User: The target is a bacterial DUF3343 domain-containing protein, and the binder is a nanobody.

Target sequence: MVNDQDYVAIFHSIHRVLRAEQLLKQRQVAFLLIPVPRKLTSDCGLALRIAPANLAAVFAELAGAGLLPPELYQLRGGEYVALDPEALAPSAGTT

Starting nanobody sequence: QVQLQESGGGSVQPGGSLTLSCAASGYIFSIFAMGWFRQAPGKENEGVAAISHDGSSTTYADSVKGRFTISRDNAKDTVYLRMNSLKPEDTAIYYCASSPYNDWGRGKPLYWGQGTQVTVSS

This is the structural model for those sequences.
């Protein structure tokens, strides 16, 4: 189940999503492993469900490990809105 | 490029007030925690105040509780530090910082500003 405003990250590879799960558990960053919602695909698969409070931390860890998901969605009012995963990856630049 | 730009620093007399601003750009500000840090001459950098990504949780160093207020405006990608009842001990360079973690002690901030000087003296 995906709560309103939660994010769903889709990896297109069971190997990659399981590696992402392992990393996030080791780093103690909160998430849930879920079946990919039917509205997003008819195929079986696994995705990460990420609450808004944890999104930045998840992407910081995933980007650092080369596990950036190719697709990211947010549930808004019953509809999934596609987002650019690259926009959430930490920049290499400094302030 | 991620940029954090502080403004609002300056010189004030003891008991005075200042409000610092930090404008963020180059990333999705609304999903990051924000904080203010300061470094006085000859001292270690210390955390002053922090605010969660949505503004629902704030924390303060004991030395500033009741005098300083952190707030954020996610529509303007800006975090603020309102400083009242300023003391000479508050003299420092103040830095804005951004962290992907809401836990102040878990991870070090990912992005830092260049700093703004606050001087409290007669």
């Amino acid at each position: 189940m995906v709560n309103d405003q939660d994010y769903v990250a889709i990896f297109h590879s069971i190997h990659r999503v399981l590696r992402a799960e392992q990393l996030l558990k080791q780093r103690q960053v909160a998430f849930l492993l879920i079946p990919v919602p039917r509205k997003l695909t008819s195929d079986c698969g696994l995705a990460l469900r990420i609450a808004p409070a944890n999104l930045a931390a998840v992407f910081a860890e995933l980007a650092g490990a080369g596990l950036l998901p190719p697709e990211l969605y947010q549930l808004r009012g019953g509809e999934y809105v596609a987002l650019d995963p690259e926009a959430l990856a930490p920049s290499a630049g400094t302030t | 490029q991620v940029q954090l730009q502080e403004s609002g620093g300056g010189s004030v007399q003891p008991g005075g007030s200042l409000t610092l601003s930090c404008a963020a750009s180059g990333y999705i500000f609304s999903i990051f925690a924000m904080g203010w840090f300061r470094q006085a001459p000859g001292k270690e950098n210390e955390g002053v105040a922090a605010i969660s990504h949505d503004g629902s949780s704030t924390t303060y160093a004991d030395s500033v509780k009741g005098r300083f207020t952190i707030s954020r405006d996610n529509a303007k990608d800006t975090v603020y530090l309102r400083m009242n009842s300023l003391k000479p001990e508050d003299t420092a360079i103040y830095y804005c910082a951004s962290s992907p973690y809401n836990d102040w002690g878990r991870g070090k901030p990912l992005y830092w500003g260049q700093g703004t000087q606050v001087t409290v003296s007669s």

Every structure and every binding effect we discuss here is computed, not measured in a laboratory.

Counting residues sequentially along each chain, the first mutant carries p.Ile28Phe in CDR1 and p.Leu110Asn in CDR3. One substitution adds an aromatic ring, the other a polar amide. What happens?

Reply: In the parent sequence the model can't place either residue reliably, so their old contacts are unknown. The mutant is predicted to bind about as tightly as the parent, which therefore stays as it is. Phe28 now rests against the target's Leu88, while Asn110 only grazes Pro90. Perhaps the nonpolar ring suits leucine, while the amide gains little from proline.

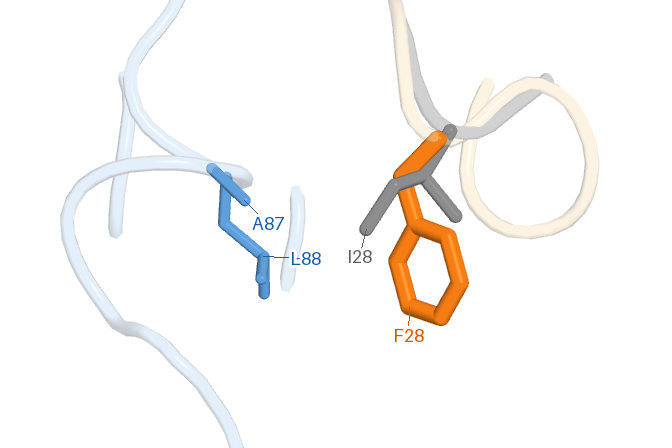
p.Ile28Phe in close-up, with the old side chain gray, the new one orange and the target's Ala87 and Leu88 blue. Only one of the repeated predictions is pictured each time, with dashes for its possible hydrogen bonds; only those that persist from model to model count as bonds in the text.

User: Next, from the same parent, come p.Ile31Glu in CDR1 with p.Pro100Tyr and p.Tyr111Asp in CDR3. That brings in two acids and a new aromatic ring. Does the binder tolerate them?

Reply: What Ile31, Pro100 and Tyr111 touch in the parent sequence is unresolved. This mutant is predicted to bind more weakly, and its own pose is no clearer, so there are no contacts to explain the drop. One possibility is that two negative charges, replacing a nonpolar and an aromatic side chain, are costly to bury.

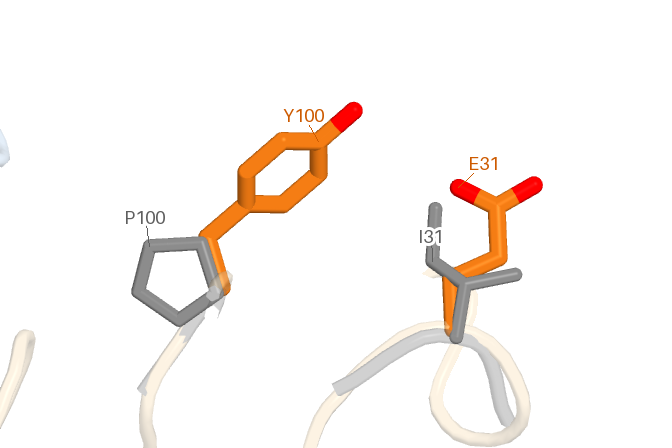
p.Ile31Glu and p.Pro100Tyr in close-up, the old binder laid onto the new pose, with no target residue close enough to be drawn.

User: Now three CDR3 substitutions in the unchanged parent: p.Pro100Ile, p.Tyr101Glu and p.Tyr111Trp. Position 101 swaps an aromatic ring for an acid, while 111 gets a larger ring. How does that fare?

Reply: Again, the parent sequence gives no dependable contacts for these three residues. The prediction is weaker binding, and the new side chains can't be placed with confidence either. Losing the ring and hydroxyl of Tyr101 for a negative charge may contribute, but the three effects can't be separated.

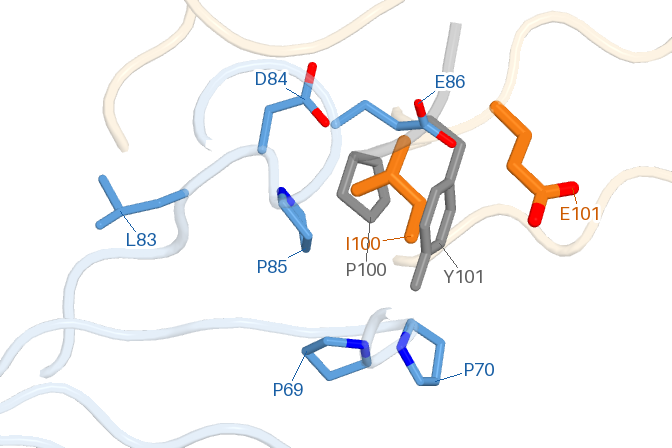
p.Pro100Ile and p.Tyr101Glu in close-up, the old binder laid onto the new pose, near target residues including Pro69, Leu83, Asp84 and Glu86.

User: Keeping that parent, what about p.Arg106Gln and p.Tyr111Lys, both in CDR3? The first removes a positive charge and the second adds one.

Reply: Neither Arg106 nor Tyr111 has a trustworthy partner in the parent's model. With both replaced, the nanobody is predicted to bind more weakly. The mutant's contacts remain uncertain too. Exchanging an aromatic side chain for a charged one at 111 could be unfavorable, though the model doesn't show why.

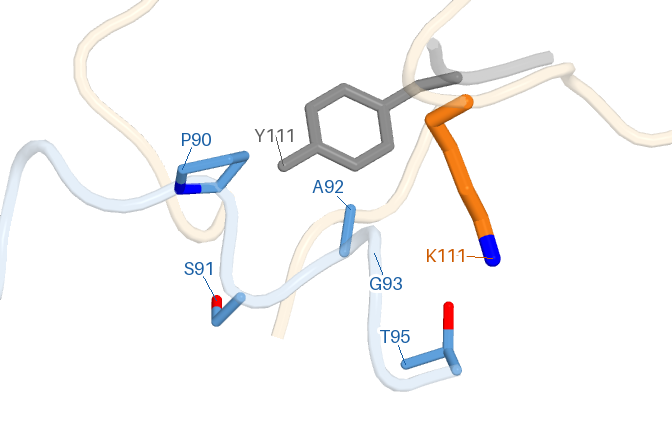
p.Tyr111Lys in close-up, with the target's Pro90, Ser91, Ala92, Gly93 and Thr95.

User: The next mutant changes CDR1 and CDR2 instead: p.Ile31Arg and p.His53Gln. Could a long basic chain at 31 find something that isoleucine misses?

Reply: The parent sequence offers no firm contacts for Ile31 or His53. This pair is predicted to bind more weakly, and no reliable partner appears for Arg31 or Gln53. As with glutamate at 31, a charge has replaced a nonpolar side chain, which may be part of the problem.

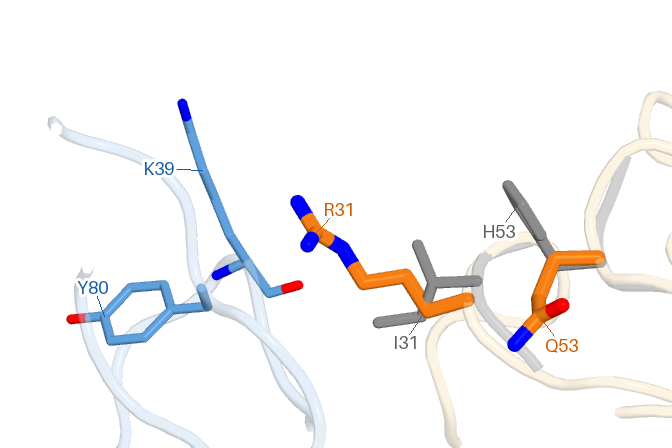
p.Ile31Arg and p.His53Gln in close-up, the old binder laid onto the new pose, with the target's Lys39 and Tyr80.

User: Still on the starting parent, take p.Ile28Leu and p.Phe32Ile in CDR1 with p.Asn102Tyr in CDR3. The CDR1 changes keep the side chains nonpolar, but position 32 loses its ring. Is that enough?

Reply: All three old residues lack a settled place in the parent's model. The result is a mutant predicted to bind more weakly, with its new contacts equally unsettled. Nonpolar character alone evidently doesn't rescue this combination. The missing aromatic ring at 32 is one candidate cause, but the model doesn't isolate it.

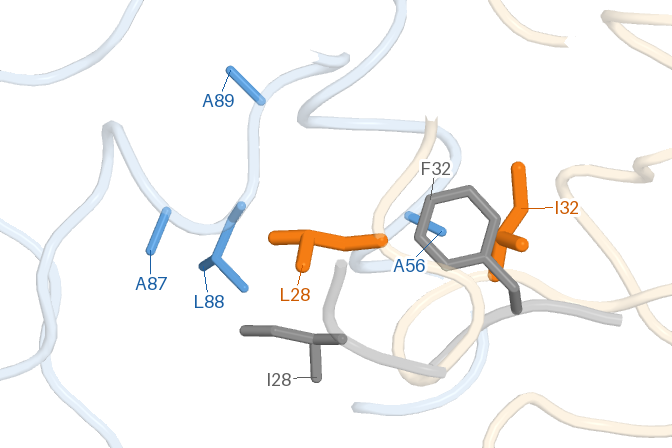
p.Ile28Leu and p.Phe32Ile in close-up, with the target's Ala56, Ala87, Leu88 and Ala89.

User: Consider p.Leu110Phe beside p.Tyr111His, two neighbors in CDR3 of the same parent. Both positions would then carry a ring. Better or worse?

Reply: Leu110 and Tyr111 have no well-defined contacts in the parent sequence. Together, the substitutions are predicted to weaken binding, and the model can't fix the new residues in place. Phe110 is bulkier and more rigid than leucine, which may not fit, but nothing in the contacts confirms it.

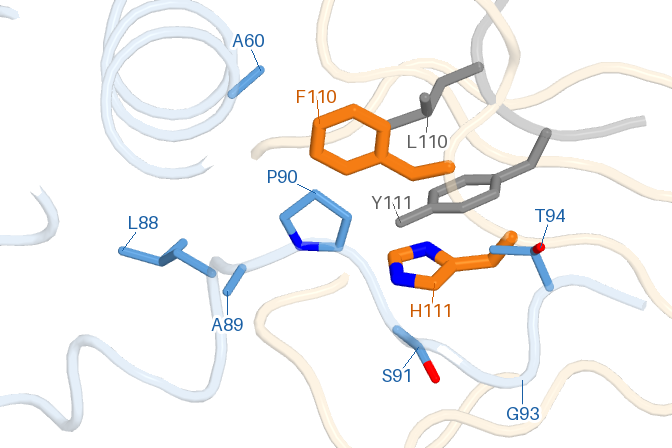
p.Leu110Phe and p.Tyr111His in close-up, with target residues including Ala60, Leu88, Pro90 and Ser91.

User: Then a CDR3 trio on that parent: p.Pro100Leu, p.Asn102Ile and p.Tyr111Gln. Two positions become greasier and one loses its aromatic ring.

Reply: The old contacts at 100, 102 and 111 are undetermined. The mutant is predicted to bind more weakly than the parent sequence, and its own contacts are no better defined. Proline's rigid ring may matter at 100, since flexible leucine doesn't help here, but that is only an inference from a triple change.

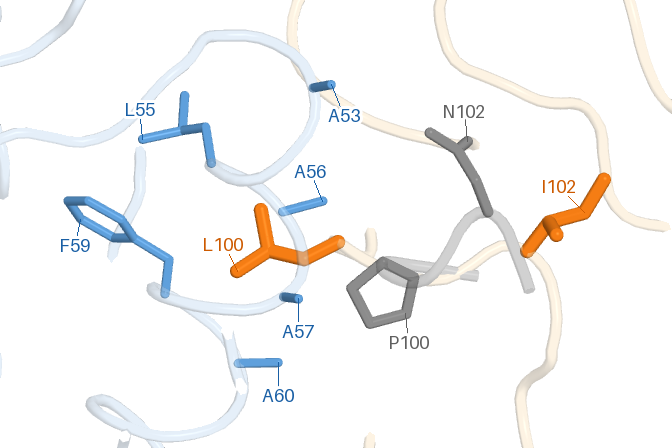
p.Pro100Leu and p.Asn102Ile in close-up, with target residues including Ala53, Leu55, Ala56, Ala57 and Ala60.

User: Back to the two positions of the first mutant, now with p.Ile28Val in CDR1 and p.Leu110Met in CDR3. Both are modest, nonpolar exchanges. Do such small changes register?

Reply: The parent sequence still gives no clear contacts for Ile28 or Leu110. This mutant is predicted to bind more tightly, so Val28 and Met110 are carried forward into a new parent sequence. Val28 lies against the target's Leu88 and Met110 against Pro90. Both contacts join nonpolar surfaces, a plausible source of the gain, though the two substitutions can't be credited separately.

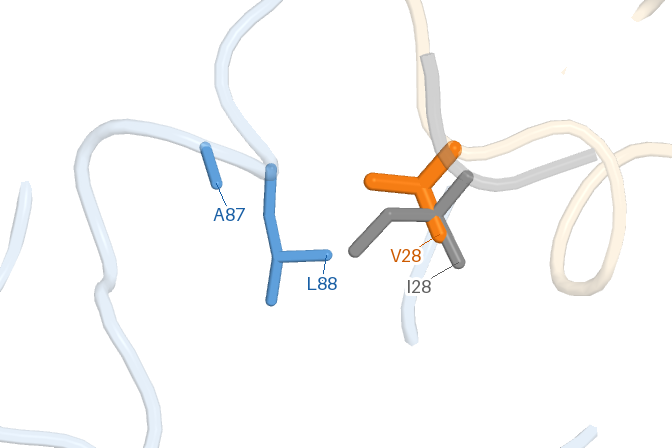
p.Ile28Val in close-up, with the target's Ala87 and Leu88.

User: With that parent, suppose position 28 goes back to isoleucine through p.Val28Ile, and p.Met110Gln puts an amide in CDR3.

Reply: The residues being replaced are the ones just described, Val28 on Leu88 and Met110 on Pro90. Their replacements are predicted to make the nanobody bind more weakly, and neither new residue keeps a dependable contact. Glutamine is about as long as methionine but polar, so it may be a poorer match for Pro90.

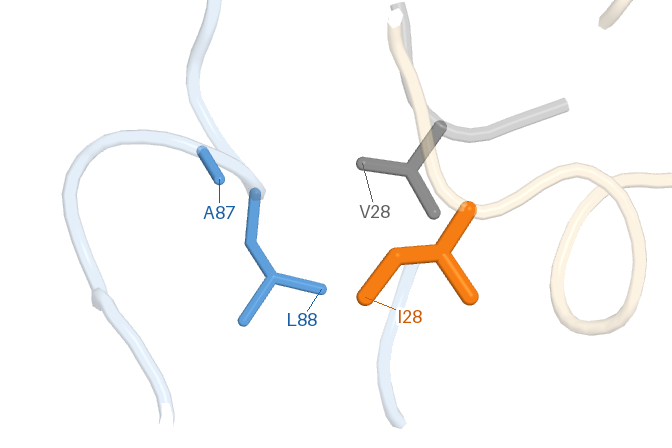
p.Val28Ile in close-up, with the target's Ala87 and Leu88.

User: Keep Val28, then, and try p.Ser57Thr in CDR2 with p.Met110Ala in CDR3. Alanine is nonpolar like methionine, only much shorter.

Reply: Ser57 has no lasting contact with the target in the parent sequence, whereas Met110 sits against Pro90. Binding is predicted to be weaker with the pair, and the new contacts are unclear. The likeliest reason is that alanine is too short to cover Pro90 as methionine does, although threonine's effect isn't known separately.

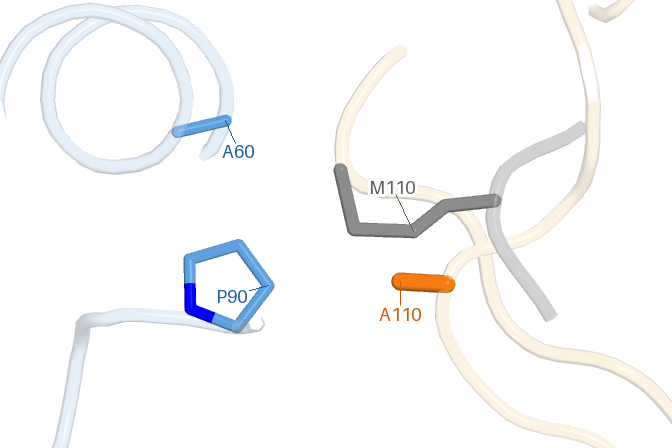
p.Met110Ala in close-up, with the target's Ala60 and Pro90.

User: Two aromatic residues are next, from the same parent: p.Phe32Val in CDR1 and p.Tyr101Phe in CDR3. The second removes just a hydroxyl group.

Reply: Phe32 packs against the target's Ala56. Tyr101 lies on Ala57 and also hydrogen-bonds to Glu61. This mutant is predicted to bind much more weakly, and the model loses confidence in where both residues go. Phenylalanine can't make the side-chain hydrogen bond to Glu61, which may account for some of the loss, as may the missing ring at 32.

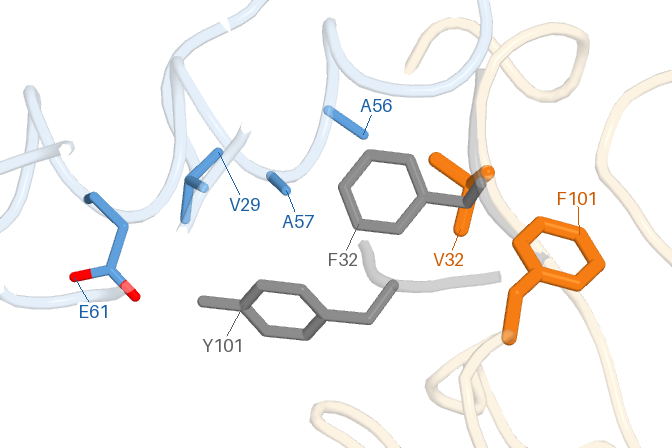
p.Phe32Val and p.Tyr101Phe in close-up, the mutant laid onto the parent's pose, with the target's Val29, Ala56, Ala57 and Glu61.

User: What if tyrosine stays at 101, and the mutant has p.Ile31Tyr and p.Phe32Val in CDR1 with p.Met110Leu in CDR3? That moves an aromatic ring from 32 to 31.

Reply: In the parent sequence, Ile31 nestles among the target's Leu55, Ala56 and Leu88, beside Phe32 on Ala56, and Met110 covers Pro90. The triple mutant is predicted to bind much more weakly, with no trustworthy contacts for the new side chains. A bulkier, partly polar tyrosine may suit that nonpolar patch less well than isoleucine.

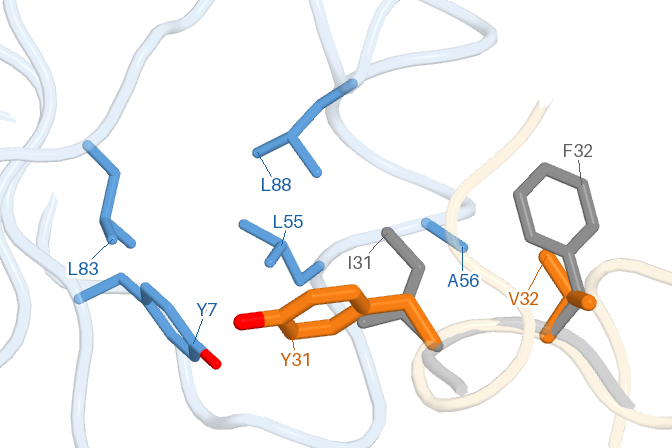
p.Ile31Tyr and p.Phe32Val in close-up, the mutant laid onto the parent's pose, with the target's Tyr7, Leu55, Ala56, Leu83 and Leu88.

User: Leaving CDR1 alone, the next mutant has p.His53Phe in CDR2 with p.Lys108Glu and p.Tyr111Phe in CDR3. Position 108 reverses its charge, and 111 gives up a hydroxyl.

Reply: His53 of the parent sequence touches the target's Ala53, Lys108 has no stable contact, and the side chain of Tyr111 hydrogen-bonds to the backbone of Ser91. All three substitutions together are predicted to bind more tightly, and they enter the parent sequence. Phe53 now covers both Pro52 and Ala53, Phe111 packs against Pro90 in place of the hydrogen bond, and Glu108 still touches nothing steadily. Wider nonpolar contact is a reasonable explanation, but the share of each change is unknown.

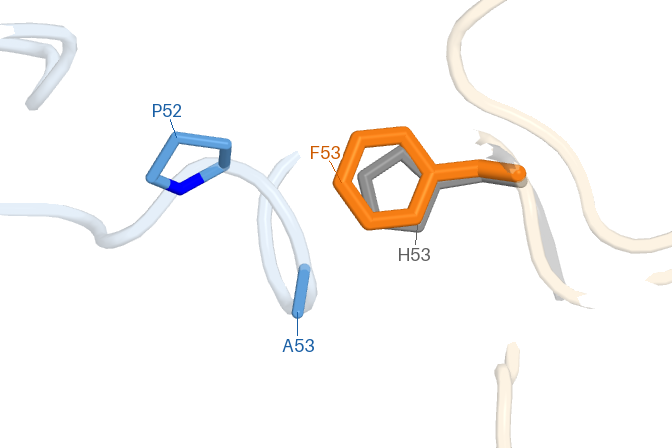
p.His53Phe in close-up, with the target's Pro52 and Ala53.

User: From this new parent, try p.Phe32Gly in CDR1 and p.Tyr101Trp in CDR3. One side chain disappears and the other grows.

Reply: Phe32 is still on Ala56, and Tyr101 still pairs its packing on Ala57 with the hydrogen bond to Glu61. The mutant is predicted to bind much more weakly, and neither position retains a confident contact. Glycine has no side chain to replace the ring on Ala56, which probably hurts, while tryptophan's larger ring may not take tyrosine's place.

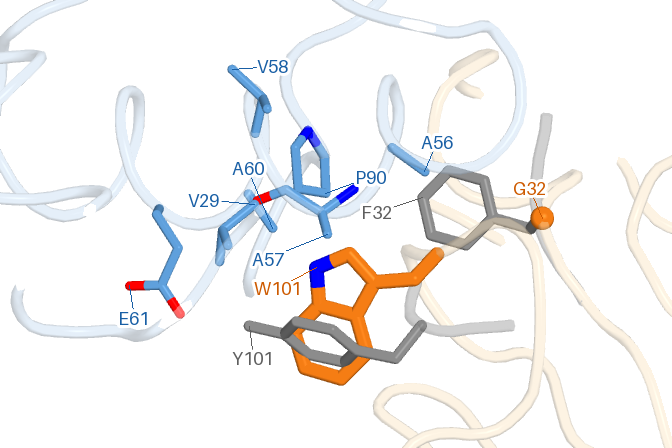
p.Phe32Gly and p.Tyr101Trp in close-up, the mutant laid onto the parent's pose, with target residues including Ala56, Ala57, Glu61 and Pro90.

User: Now p.Phe53Tyr in CDR2, with p.Pro100Arg and p.Phe111Ile in CDR3. The first only adds a hydroxyl, but the second places a long, charged chain at 100.

Reply: Phe53 rests on the target's Pro52 and Ala53, and Phe111 on Pro90. Pro100 packs against Ala56 and Ala60, while its backbone hydrogen-bonds to the backbone of Ala57. Much weaker binding is predicted for this trio, and the model no longer places these contacts reliably. Arginine's charge and length look poorly suited to a surface of small alanines, though the other two changes may contribute.

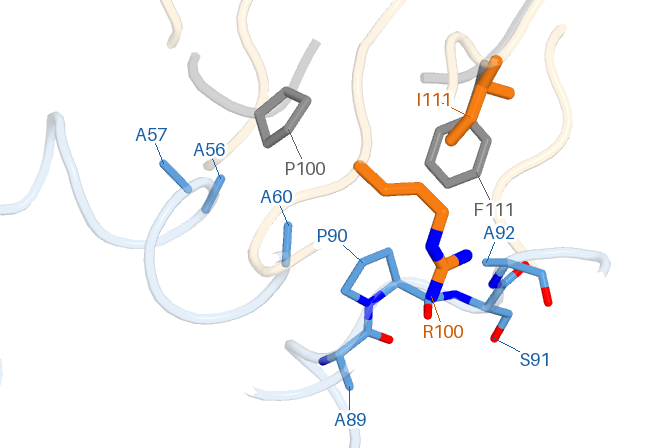
p.Pro100Arg and p.Phe111Ile in close-up, the mutant laid onto the parent's pose, with target residues including Ala56, Ala57, Ala60 and Pro90.

User: The parent stays put, and CDR3 receives p.Asn102Pro and p.Arg106Thr. What would those two give up?

Reply: They give up hydrogen bonds: the side chain of Asn102 bonds to the backbone of the target's Ala53, and that of Arg106 to the backbone of Arg27 and Gln28. Even so, the mutant is predicted to bind more tightly, and Pro102 and Thr106 join the parent sequence. Pro102 makes only light contact with Ala53 and Asn54, and Thr106 has no steady partner. The contacts don't explain this gain.

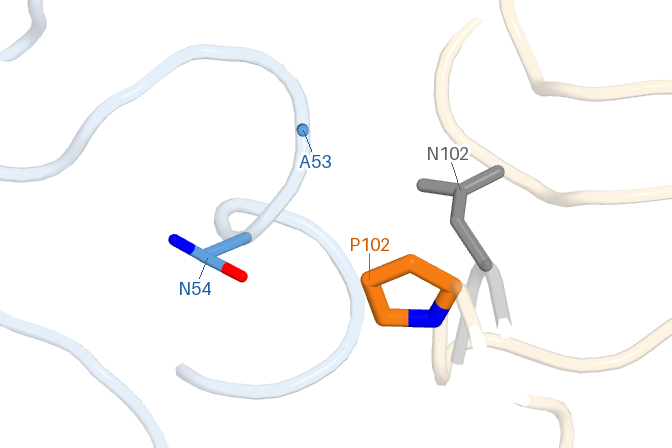
p.Asn102Pro in close-up, with the target's Ala53 and Asn54.

User: On the updated parent, what do p.Val28Pro in CDR1 and p.Tyr101His in CDR3 do? Histidine keeps a ring that can still form hydrogen bonds.

Reply: Val28 packs on the target's Leu88, and Tyr101 keeps both Ala57 and its hydrogen bond to Glu61. The pair is predicted to bind much more weakly, without a reliable new set of contacts. Histidine's smaller, more polar ring may not replace tyrosine on Ala57, but proline at 28 could be equally to blame.

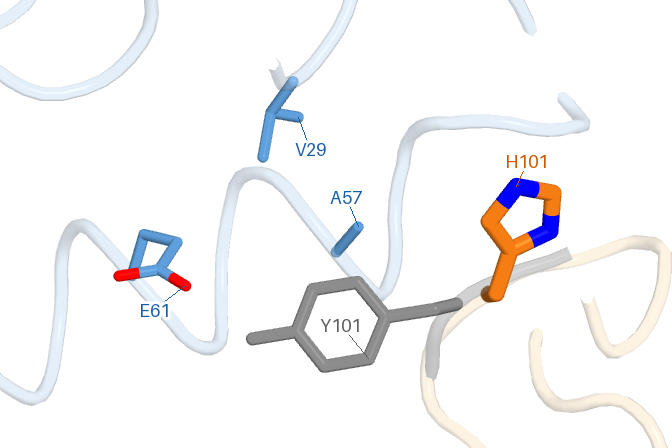
p.Tyr101His in close-up, the mutant laid onto the parent's pose, with the target's Val29, Ala57 and Glu61.

User: And p.Phe32Tyr in CDR1 with p.Pro102Arg and p.Phe111Lys in CDR3? The ring at 32 survives, while CDR3 gains two positive charges.

Reply: Phe32 lies on the target's Ala56. Pro102 makes light contact with Ala53 and Asn54, and in this parent Phe111 merely skims Pro90 and Ser91. The mutant is predicted to bind much more weakly, and the replacements have no well-supported contacts. Charged chains in place of nonpolar ones are a likely burden, but the hydroxyl added at 32 can't be excluded.

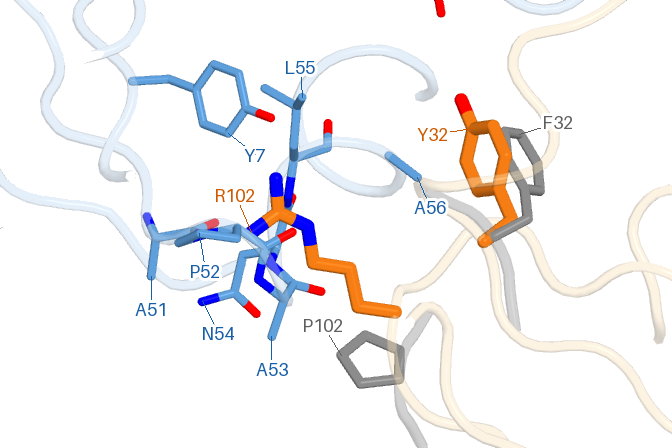
p.Phe32Tyr and p.Pro102Arg in close-up, the mutant laid onto the parent's pose, with target residues including Tyr7, Ala53, Asn54 and Ala56.

User: Which sequence is the best overall, then?

Reply: It is the parent sequence used for that last comparison, with Val28, Phe53, Pro102, Thr106, Glu108, Met110 and Phe111. It is predicted to bind much more tightly than the starting nanobody, and its modelled interface is held with moderate confidence.

Final nanobody sequence: QVQLQESGGGSVQPGGSLTLSCAASGYVFSIFAMGWFRQAPGKENEGVAAISFDGSSTTYADSVKGRFTISRDNAKDTVYLRMNSLKPEDTAIYYCASSPYPDWGTGEPMFWGQGTQVTVSS

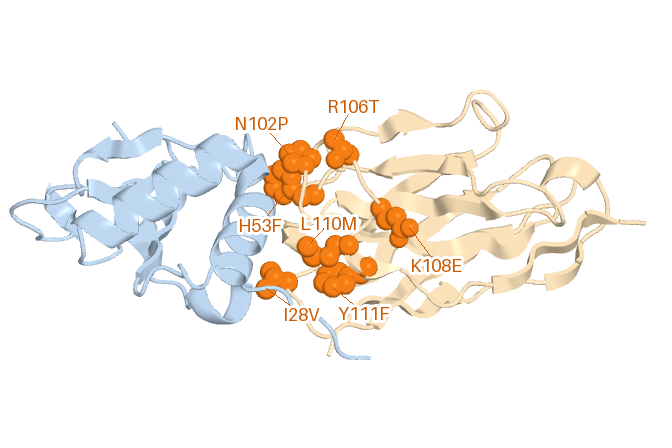
The whole final complex, with the target pale blue, the binder pale orange and the side chains that differ from the start shown as orange spheres.

User: What does this target want from a binder?

Reply: The predictions favor a mostly nonpolar binding surface, shaped to a patch of alanines, leucines and prolines, with one well-placed polar group.

In CDR1, they favor valine at 28 against the target's Leu88, isoleucine at 31 against Leu55 and Ala56, and phenylalanine at 32 on Ala56. Glutamate, arginine and tyrosine at 31 all appear in weaker mutants, as do isoleucine, valine, glycine and tyrosine at 32. In CDR2, phenylalanine at 53 covers Pro52 and Ala53.

In CDR3, proline at 100 fits against Ala56 and Ala60 and adds a backbone hydrogen bond to Ala57. Tyrosine at 101 does two jobs, packing on Ala57 and hydrogen-bonding to Glu61. Phenylalanine, tryptophan, histidine and glutamate there all come with weaker predicted binding. Methionine at 110 reaches Pro90, and no mutant with glutamine, alanine or leucine in its place does better. Phenylalanine at 111 is favored too, but its contact is light in the end.

The main thing to avoid is charge at 31, 100, 101 or 111, since every mutant that puts it there is predicted to bind more weakly. Hydrogen bonds aren't worth keeping for their own sake, because the changes at 102 and 106 lose some and still come out ahead. As every mutant combines substitutions, these are preferences to test one position at a time, and whether the final nanobody really binds remains unknown.